Nanobody design against a bacterial HicA family toxin

The target is a bacterial addiction module toxin of the HicA family.

Target sequence: MSRLPRGLPAKKVVRALARAGFYVRRRRGGSHMILRRDQPYAQVVVPDHRSLDTGTLDNILEGAGLTIDQFLDLL

Starting nanobody, numbered sequentially rather than by an antibody scheme: EVQLVESGGGLVQAGGSLGLSCSASGLTFNAIFMGWYRQAPGKQREFVARINLVGEAKYADTVKGRFTISRDNAKNTVYLQMNSLKPEDTAVYYCSSSYPGGLDYWGQGTLVTVSS

All structures and binding outcomes here come from prediction, and none has been measured.

When Phe29Asp and Ile32Val are introduced into the starting nanobody, the predicted complex is much weaker. In the original CDR1, Phe29 rests against target Gln39 and Pro40, and Ile32 against Ala20 and Gln70. The mutant has no reliable placement on the target. Both mutations remove nonpolar surface, and either could be responsible. The starting sequence remains the working design.

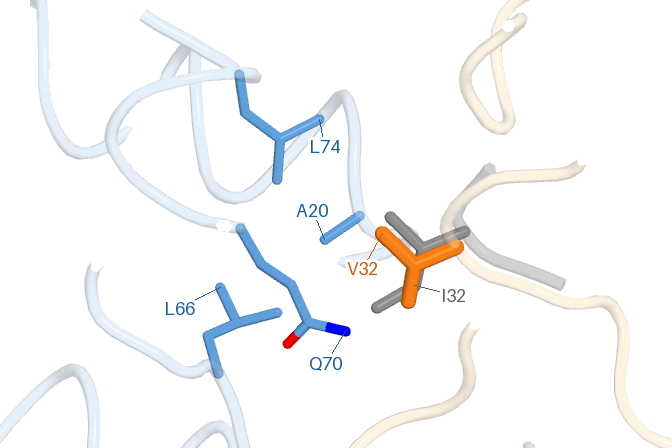
Ile32Val near target Ala20, Leu66, Gln70 and Leu74, with the old side chain gray, the new one orange and target residues blue. These views use one predicted model apiece and draw its polar contacts as dashes; the description keeps to bonds found in a majority of the models.

For Leu53Ile, Pro100Asn and Gly102Asn, predicted binding deteriorates sharply. Binder Leu53 only grazes target Arg19 to Gly21, and Gly102 grazes Thr67 and Gln70, whereas Pro100 packs against Arg37 and Pro40. No convincing complex forms in the model. Proline and glycine both have unusual backbone preferences, so replacing them may reshape CDR3.

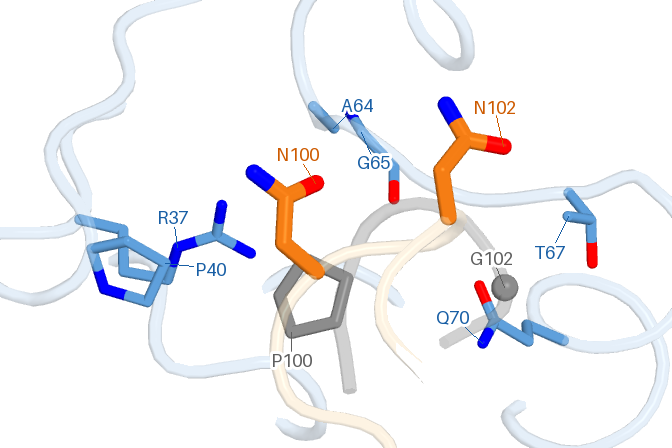
Pro100Asn and Gly102Asn with target Arg37, Pro40, Thr67 and Gln70.

Following Thr28Ser and Ser98Gln, the complex shows essentially unchanged predicted binding. Binder residue 28 brushes target Gln39 either way. Ser98 hydrogen-bonds to target Gln70, while the longer glutamine makes only slight contact, suggesting that this bond is dispensable. Neither mutation is kept.

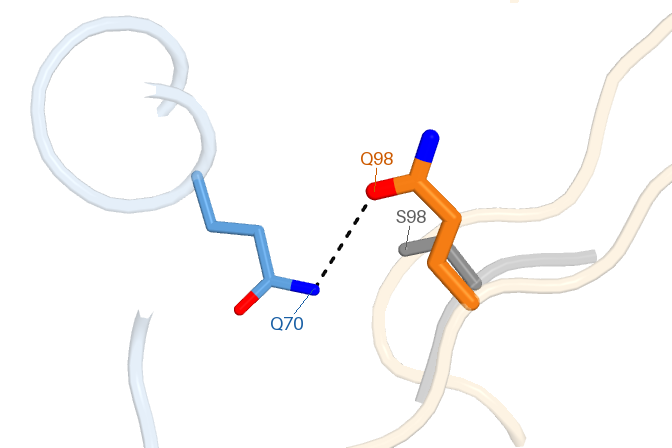
Ser98Gln beside target Gln70.

The sequence containing Leu53Glu, Glu56Gln and Pro100Trp is predicted to bind far more loosely. Binder Glu56 normally forms a salt bridge with target Arg19, which neutral glutamine cannot reproduce. Tryptophan adds considerable bulk where proline meets Arg37 and Pro40, and a marginal contact at 53 becomes charged. The mutant's position is too uncertain to separate these effects.

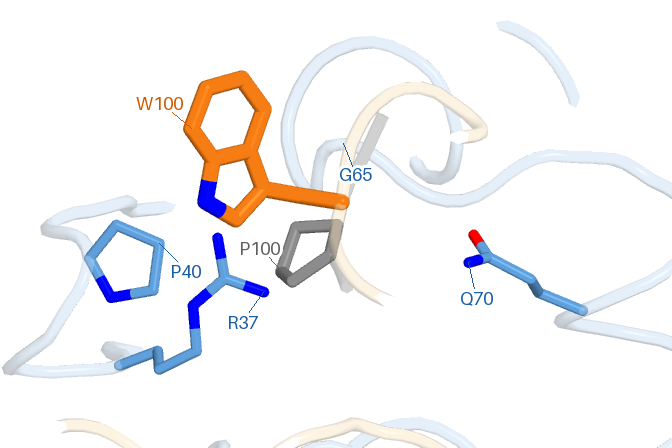
Pro100Trp laid onto the earlier design's pose, with target Arg37, Pro40, Gly65 and Gln70.

Arg50Gly with Ser98Lys is likely a large setback for predicted binding. Glycine gives up the salt bridge from binder Arg50 to target Asp73, and binder Lys58 loses its bridge to the same residue. Lys98 forms a new one there in place of serine's hydrogen bond to Gln70. Apparently, supplying a positive charge from another position is not enough.

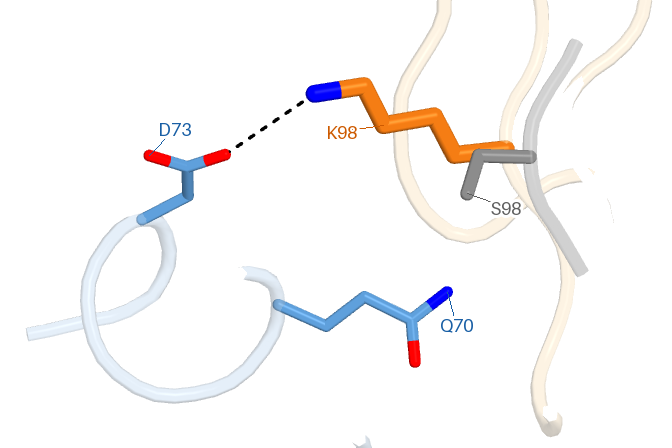
Ser98Lys with target Gln70 and Asp73.

Computed against the working design, Tyr99Phe with Pro100Met is negative for binding. Binder residue 99 keeps its backbone hydrogen bond to target Gln70, and Met100 still lies against Arg37 and Pro40. The contacts do not explain the decline, though losing proline's rigidity or tyrosine's hydroxyl could matter.

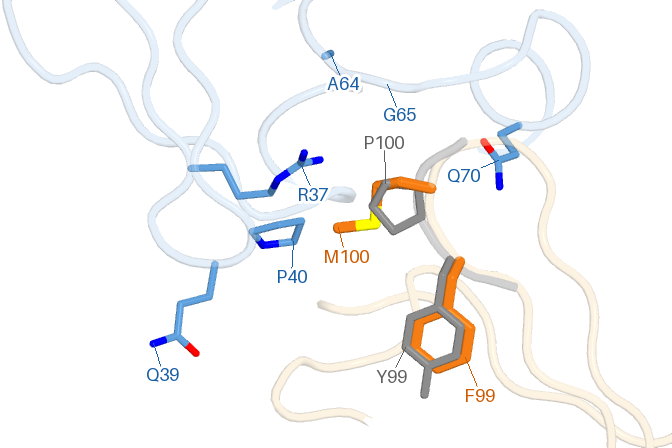
Tyr99Phe and Pro100Met with target Arg37, Pro40 and Gln70.

When Leu53Asp, Pro100Ile and Gly102Arg are introduced, the modelled complex is far weaker. It no longer settles into a dependable arrangement. Isoleucine replaces the proline that packs on target Arg37 and Pro40, and two light contacts become charged, including a bulky arginine where glycine lies close to Thr67 and Gln70. Distortion of CDR3 is again plausible.

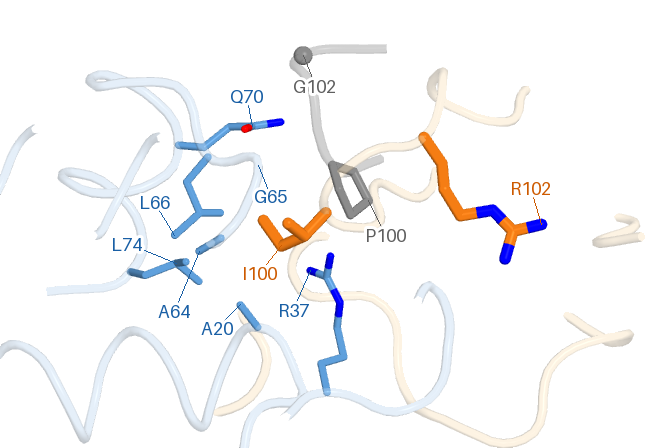
Pro100Ile and Gly102Arg with target Arg37, Gly65, Leu66 and Gln70.

For Asn52Phe, Leu53Phe and Val54Glu, predicted binding improves. Binder residues 52 and 53 previously only skim the target. Phe52 now packs against Arg19 and Leu74, while Phe53 covers Gly21 and makes a backbone-to-backbone hydrogen bond with Arg19. Residue 54 shifts its packing from Arg19 to Ala18. The rings probably suit the nonpolar surface offered by leucine and the arginine stem, though no single mutation can be credited.

Elsewhere, binder Glu56 gains a salt bridge to target Arg15, and Phe29 leaves Gln39. Binder Lys58 trades its bonds with Asp73 for a hydrogen bond to the Leu75 backbone, coming close to the like-charged Arg19. This mutant becomes the working design.

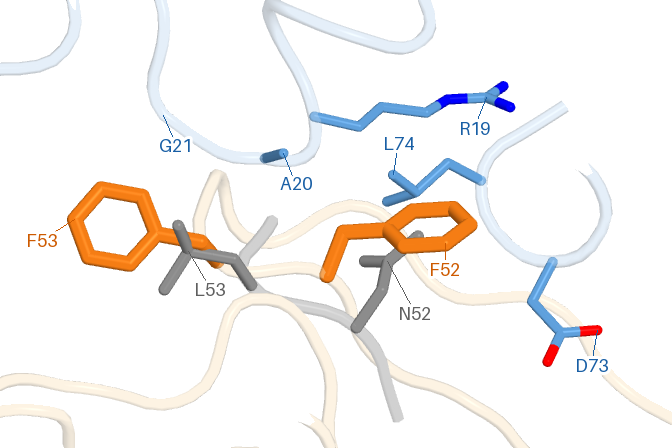
Asn52Phe and Leu53Phe with target Arg19, Ala20, Gly21 and Leu74.

Following Glu54Trp and Asp104Leu, the complex shows severely impaired predicted binding. Binder Glu54 sits against target Ala18, and Asp104 is at the fringe of Gln70. The model cannot place the mutant with confidence. Tryptophan may be too large at 54, and removing two acids may reduce attraction to this arginine-rich target.

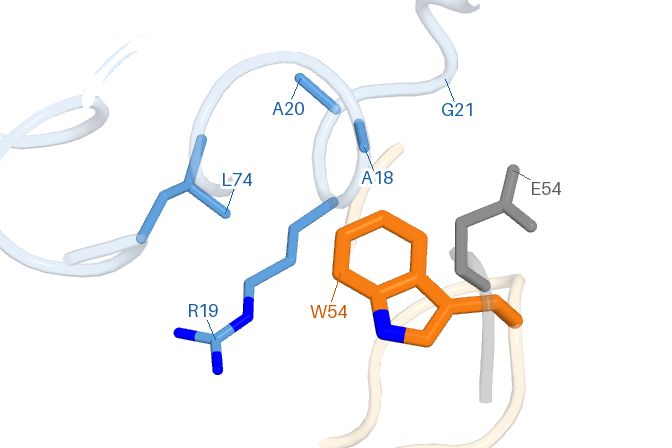
Glu54Trp with target Ala18, Arg19, Ala20 and Gly21.

The sequence containing Phe53Leu and Lys58Glu is expected to bind much more loosely. Glutamate might seem a better neighbor for target Arg19, but it cannot donate the hydrogen bond that binder Lys58 gives to the Leu75 backbone. Leucine also removes the ring lying on Gly21. With no trustworthy model of the complex, the cause stays open.

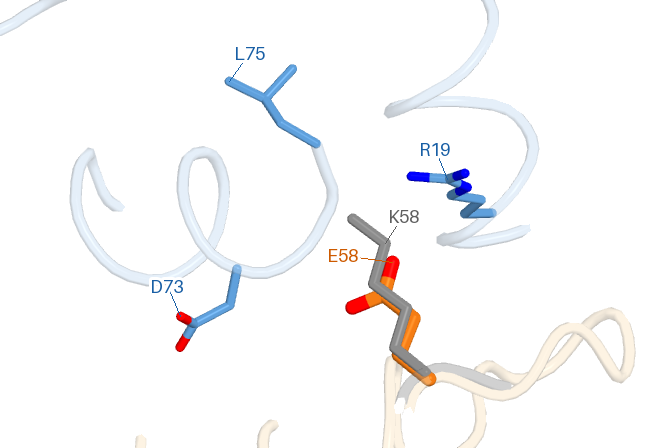
Lys58Glu laid onto the earlier design's pose, with target Arg19, Asp73 and Leu75.

Tyr99Ile with Gly101Met is likely a setback for predicted binding. Both positions retain their backbone hydrogen bonds, to target Gln70 and Gly65 respectively, and Met101 adds packing on Gly65. Binder Asn30 also reaches Pro40, Ile32 reaches Leu66 and Leu74, and Lys58 moves away from Arg19. These seemingly favorable changes leave the decline unexplained.

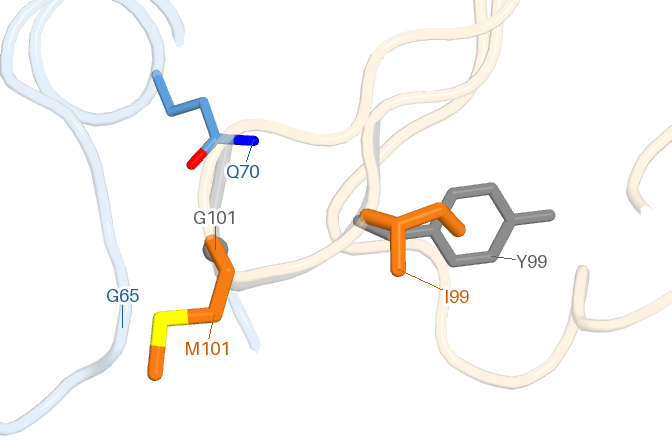
Tyr99Ile and Gly101Met with target Gly65 and Gln70.

Computed against the working design, Phe29Ser with Glu56Asp is positive for binding. Binder Ser29 gives up phenylalanine's contact with target Pro40, while Asp56 preserves the salt bridges to Arg15 and Arg19. The shorter acid may hold those pairings with less flexibility, but the contacts show no clear source of the gain. Both mutations enter the working design.

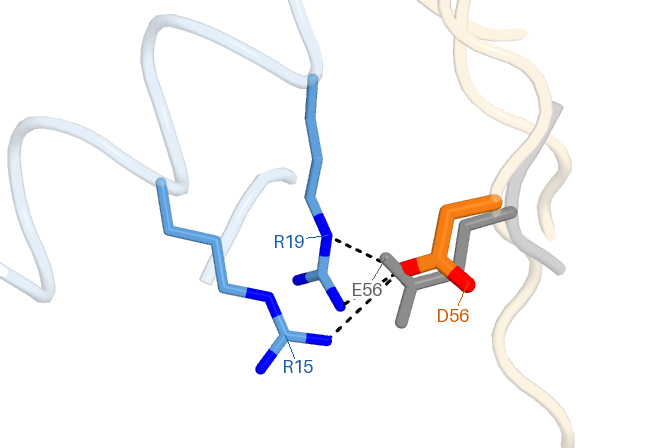
Glu56Asp with target Arg15 and Arg19.

When Asn30Ser and Met34Arg are introduced, the predicted complex is tighter. Neither CDR1 position touches the target consistently, before or after. In CDR2, however, Phe53 gains packing on target Ala20 and Glu54 gains a backbone-to-backbone hydrogen bond with Arg19. The benefit is probably indirect, through how the loops sit, and both mutations are carried forward.

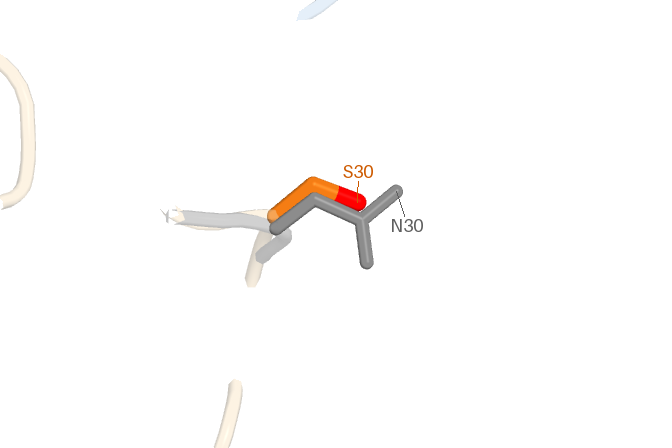
Asn30Ser, with no target residue close enough to be drawn.

For Phe53Leu and Ser98Lys, predicted binding deteriorates greatly. Binder Leu53 keeps the contacts with target Arg19, Ala20 and Gly21. Lys98 loses serine's hydrogen bond and only brushes Gln70 and Asp73. Binder Gly102 also loses its backbone bond to Gln70, although Asp104 gains a bond to that residue. Since glutamine is tolerated at 98, lysine's charge or the missing ring at 53 is a likelier cause than the lost serine bond alone.

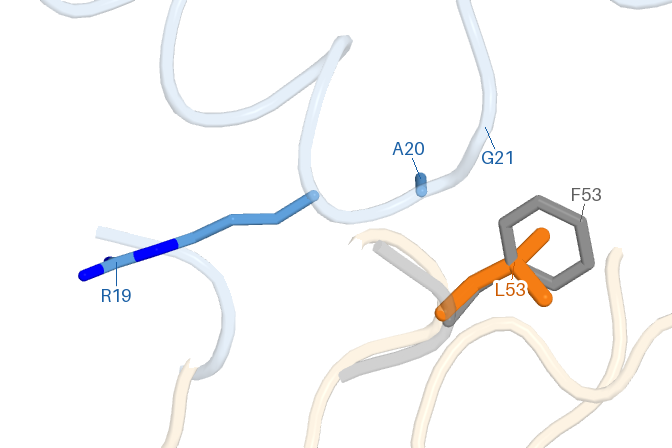
Phe53Leu with target Arg19, Ala20 and Gly21.

Following Phe52Lys and Pro100Gly, the complex shows heavily impaired predicted binding. No credible binding arrangement emerges. Lysine puts a positive charge where the binder's ring packs on target Arg19 and Leu74. Glycine removes the side chain facing Arg37 and Pro40 and probably loosens CDR3. Either could account for the loss.

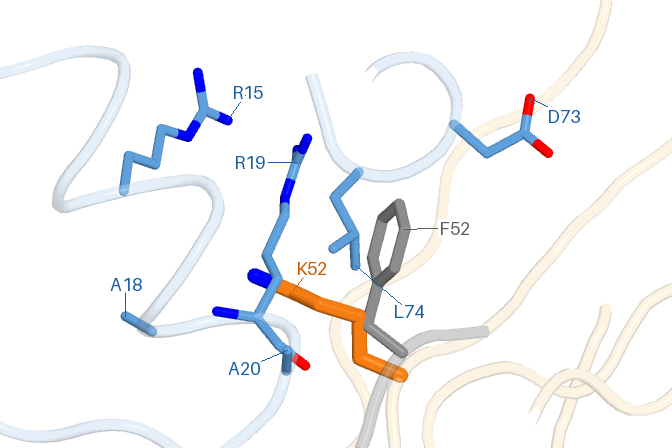
Phe52Lys laid onto the earlier design's pose, with target Arg15, Arg19 and Leu74.

The sequence containing Arg50Asn and Leu103Ile is predicted to bind far more loosely. Binder Arg50 engages target Asp73 through packing, a salt bridge and a hydrogen bond to its backbone, whereas the short, neutral asparagine scarcely reaches it. Binder Glu54 also loses its backbone bond to Arg19. Residue 103 stays marginal at Gln70, so the lost arginine is the more probable cause.

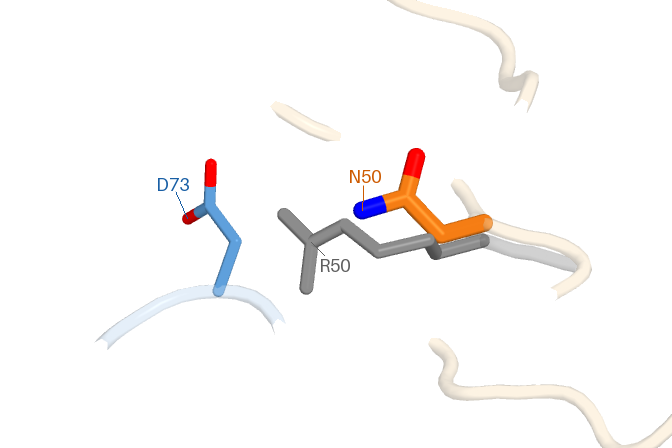
Arg50Asn beside target Asp73.

Ile32Val, Arg50Gln and Phe52Asn together are likely a major setback for predicted binding. They shorten the side chain on target Ala20 and Gln70, remove the charge paired with Asp73, and take away the ring on Arg19 and Leu74. The mutant has no reliable position, plausibly because several neighboring contacts weaken at once.

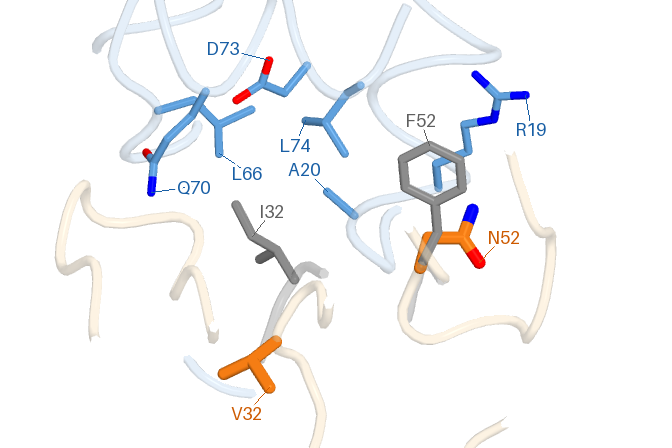
Ile32Val and Phe52Asn laid onto the earlier design's pose, with target Arg19, Ala20, Gln70 and Leu74.

The best design carries Phe29Ser, Asn30Ser, Met34Arg, Asn52Phe, Leu53Phe, Val54Glu and Glu56Asp. It is predicted to bind far better than the starting nanobody, with a confidently modelled interface.

Final sequence: EVQLVESGGGLVQAGGSLGLSCSASGLTSSAIFRGWYRQAPGKQREFVARIFFEGDAKYADTVKGRFTISRDNAKNTVYLQMNSLKPEDTAVYYCSSSYPGGLDYWGQGTLVTVSS

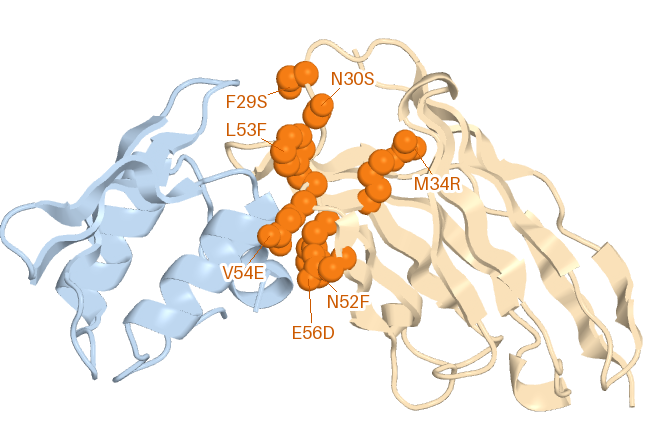
The final complex, with the target pale blue, the binder pale orange and side chains that differ from the start as orange spheres.

The predictions favor a binder that covers the target's helical surface around Arg19, Ala20, Gln70 and Leu74 with nonpolar side chains: Ile32, Phe33, Phe52 and Phe53. Around these they favor an arginine at 50 for target Asp73, a short acid at 56 for Arg19, and Lys58 for the Leu75 backbone. Glu54 packs on Ala18 and Arg19, and the backbones of 53 and 54 both bond to Arg19. In CDR3, they favor keeping Pro100 against Arg37 and Pro40, along with Tyr99, Gly101 and Gly102, whose backbones bond to Gln70 and Gly65.

Binder position 29 needs no aromatic ring, and 98 accepts serine or glutamine. The changes to avoid are replacing Arg50 or Pro100, shrinking the side chains at 32, 52 or 53, enlarging the glycines at 101 and 102, and placing tryptophan at 54, glutamate at 58 or lysine at 98. Every mutant changes several residues, so these preferences are inferred from combinations, with the most repeated support for keeping Arg50 and Pro100.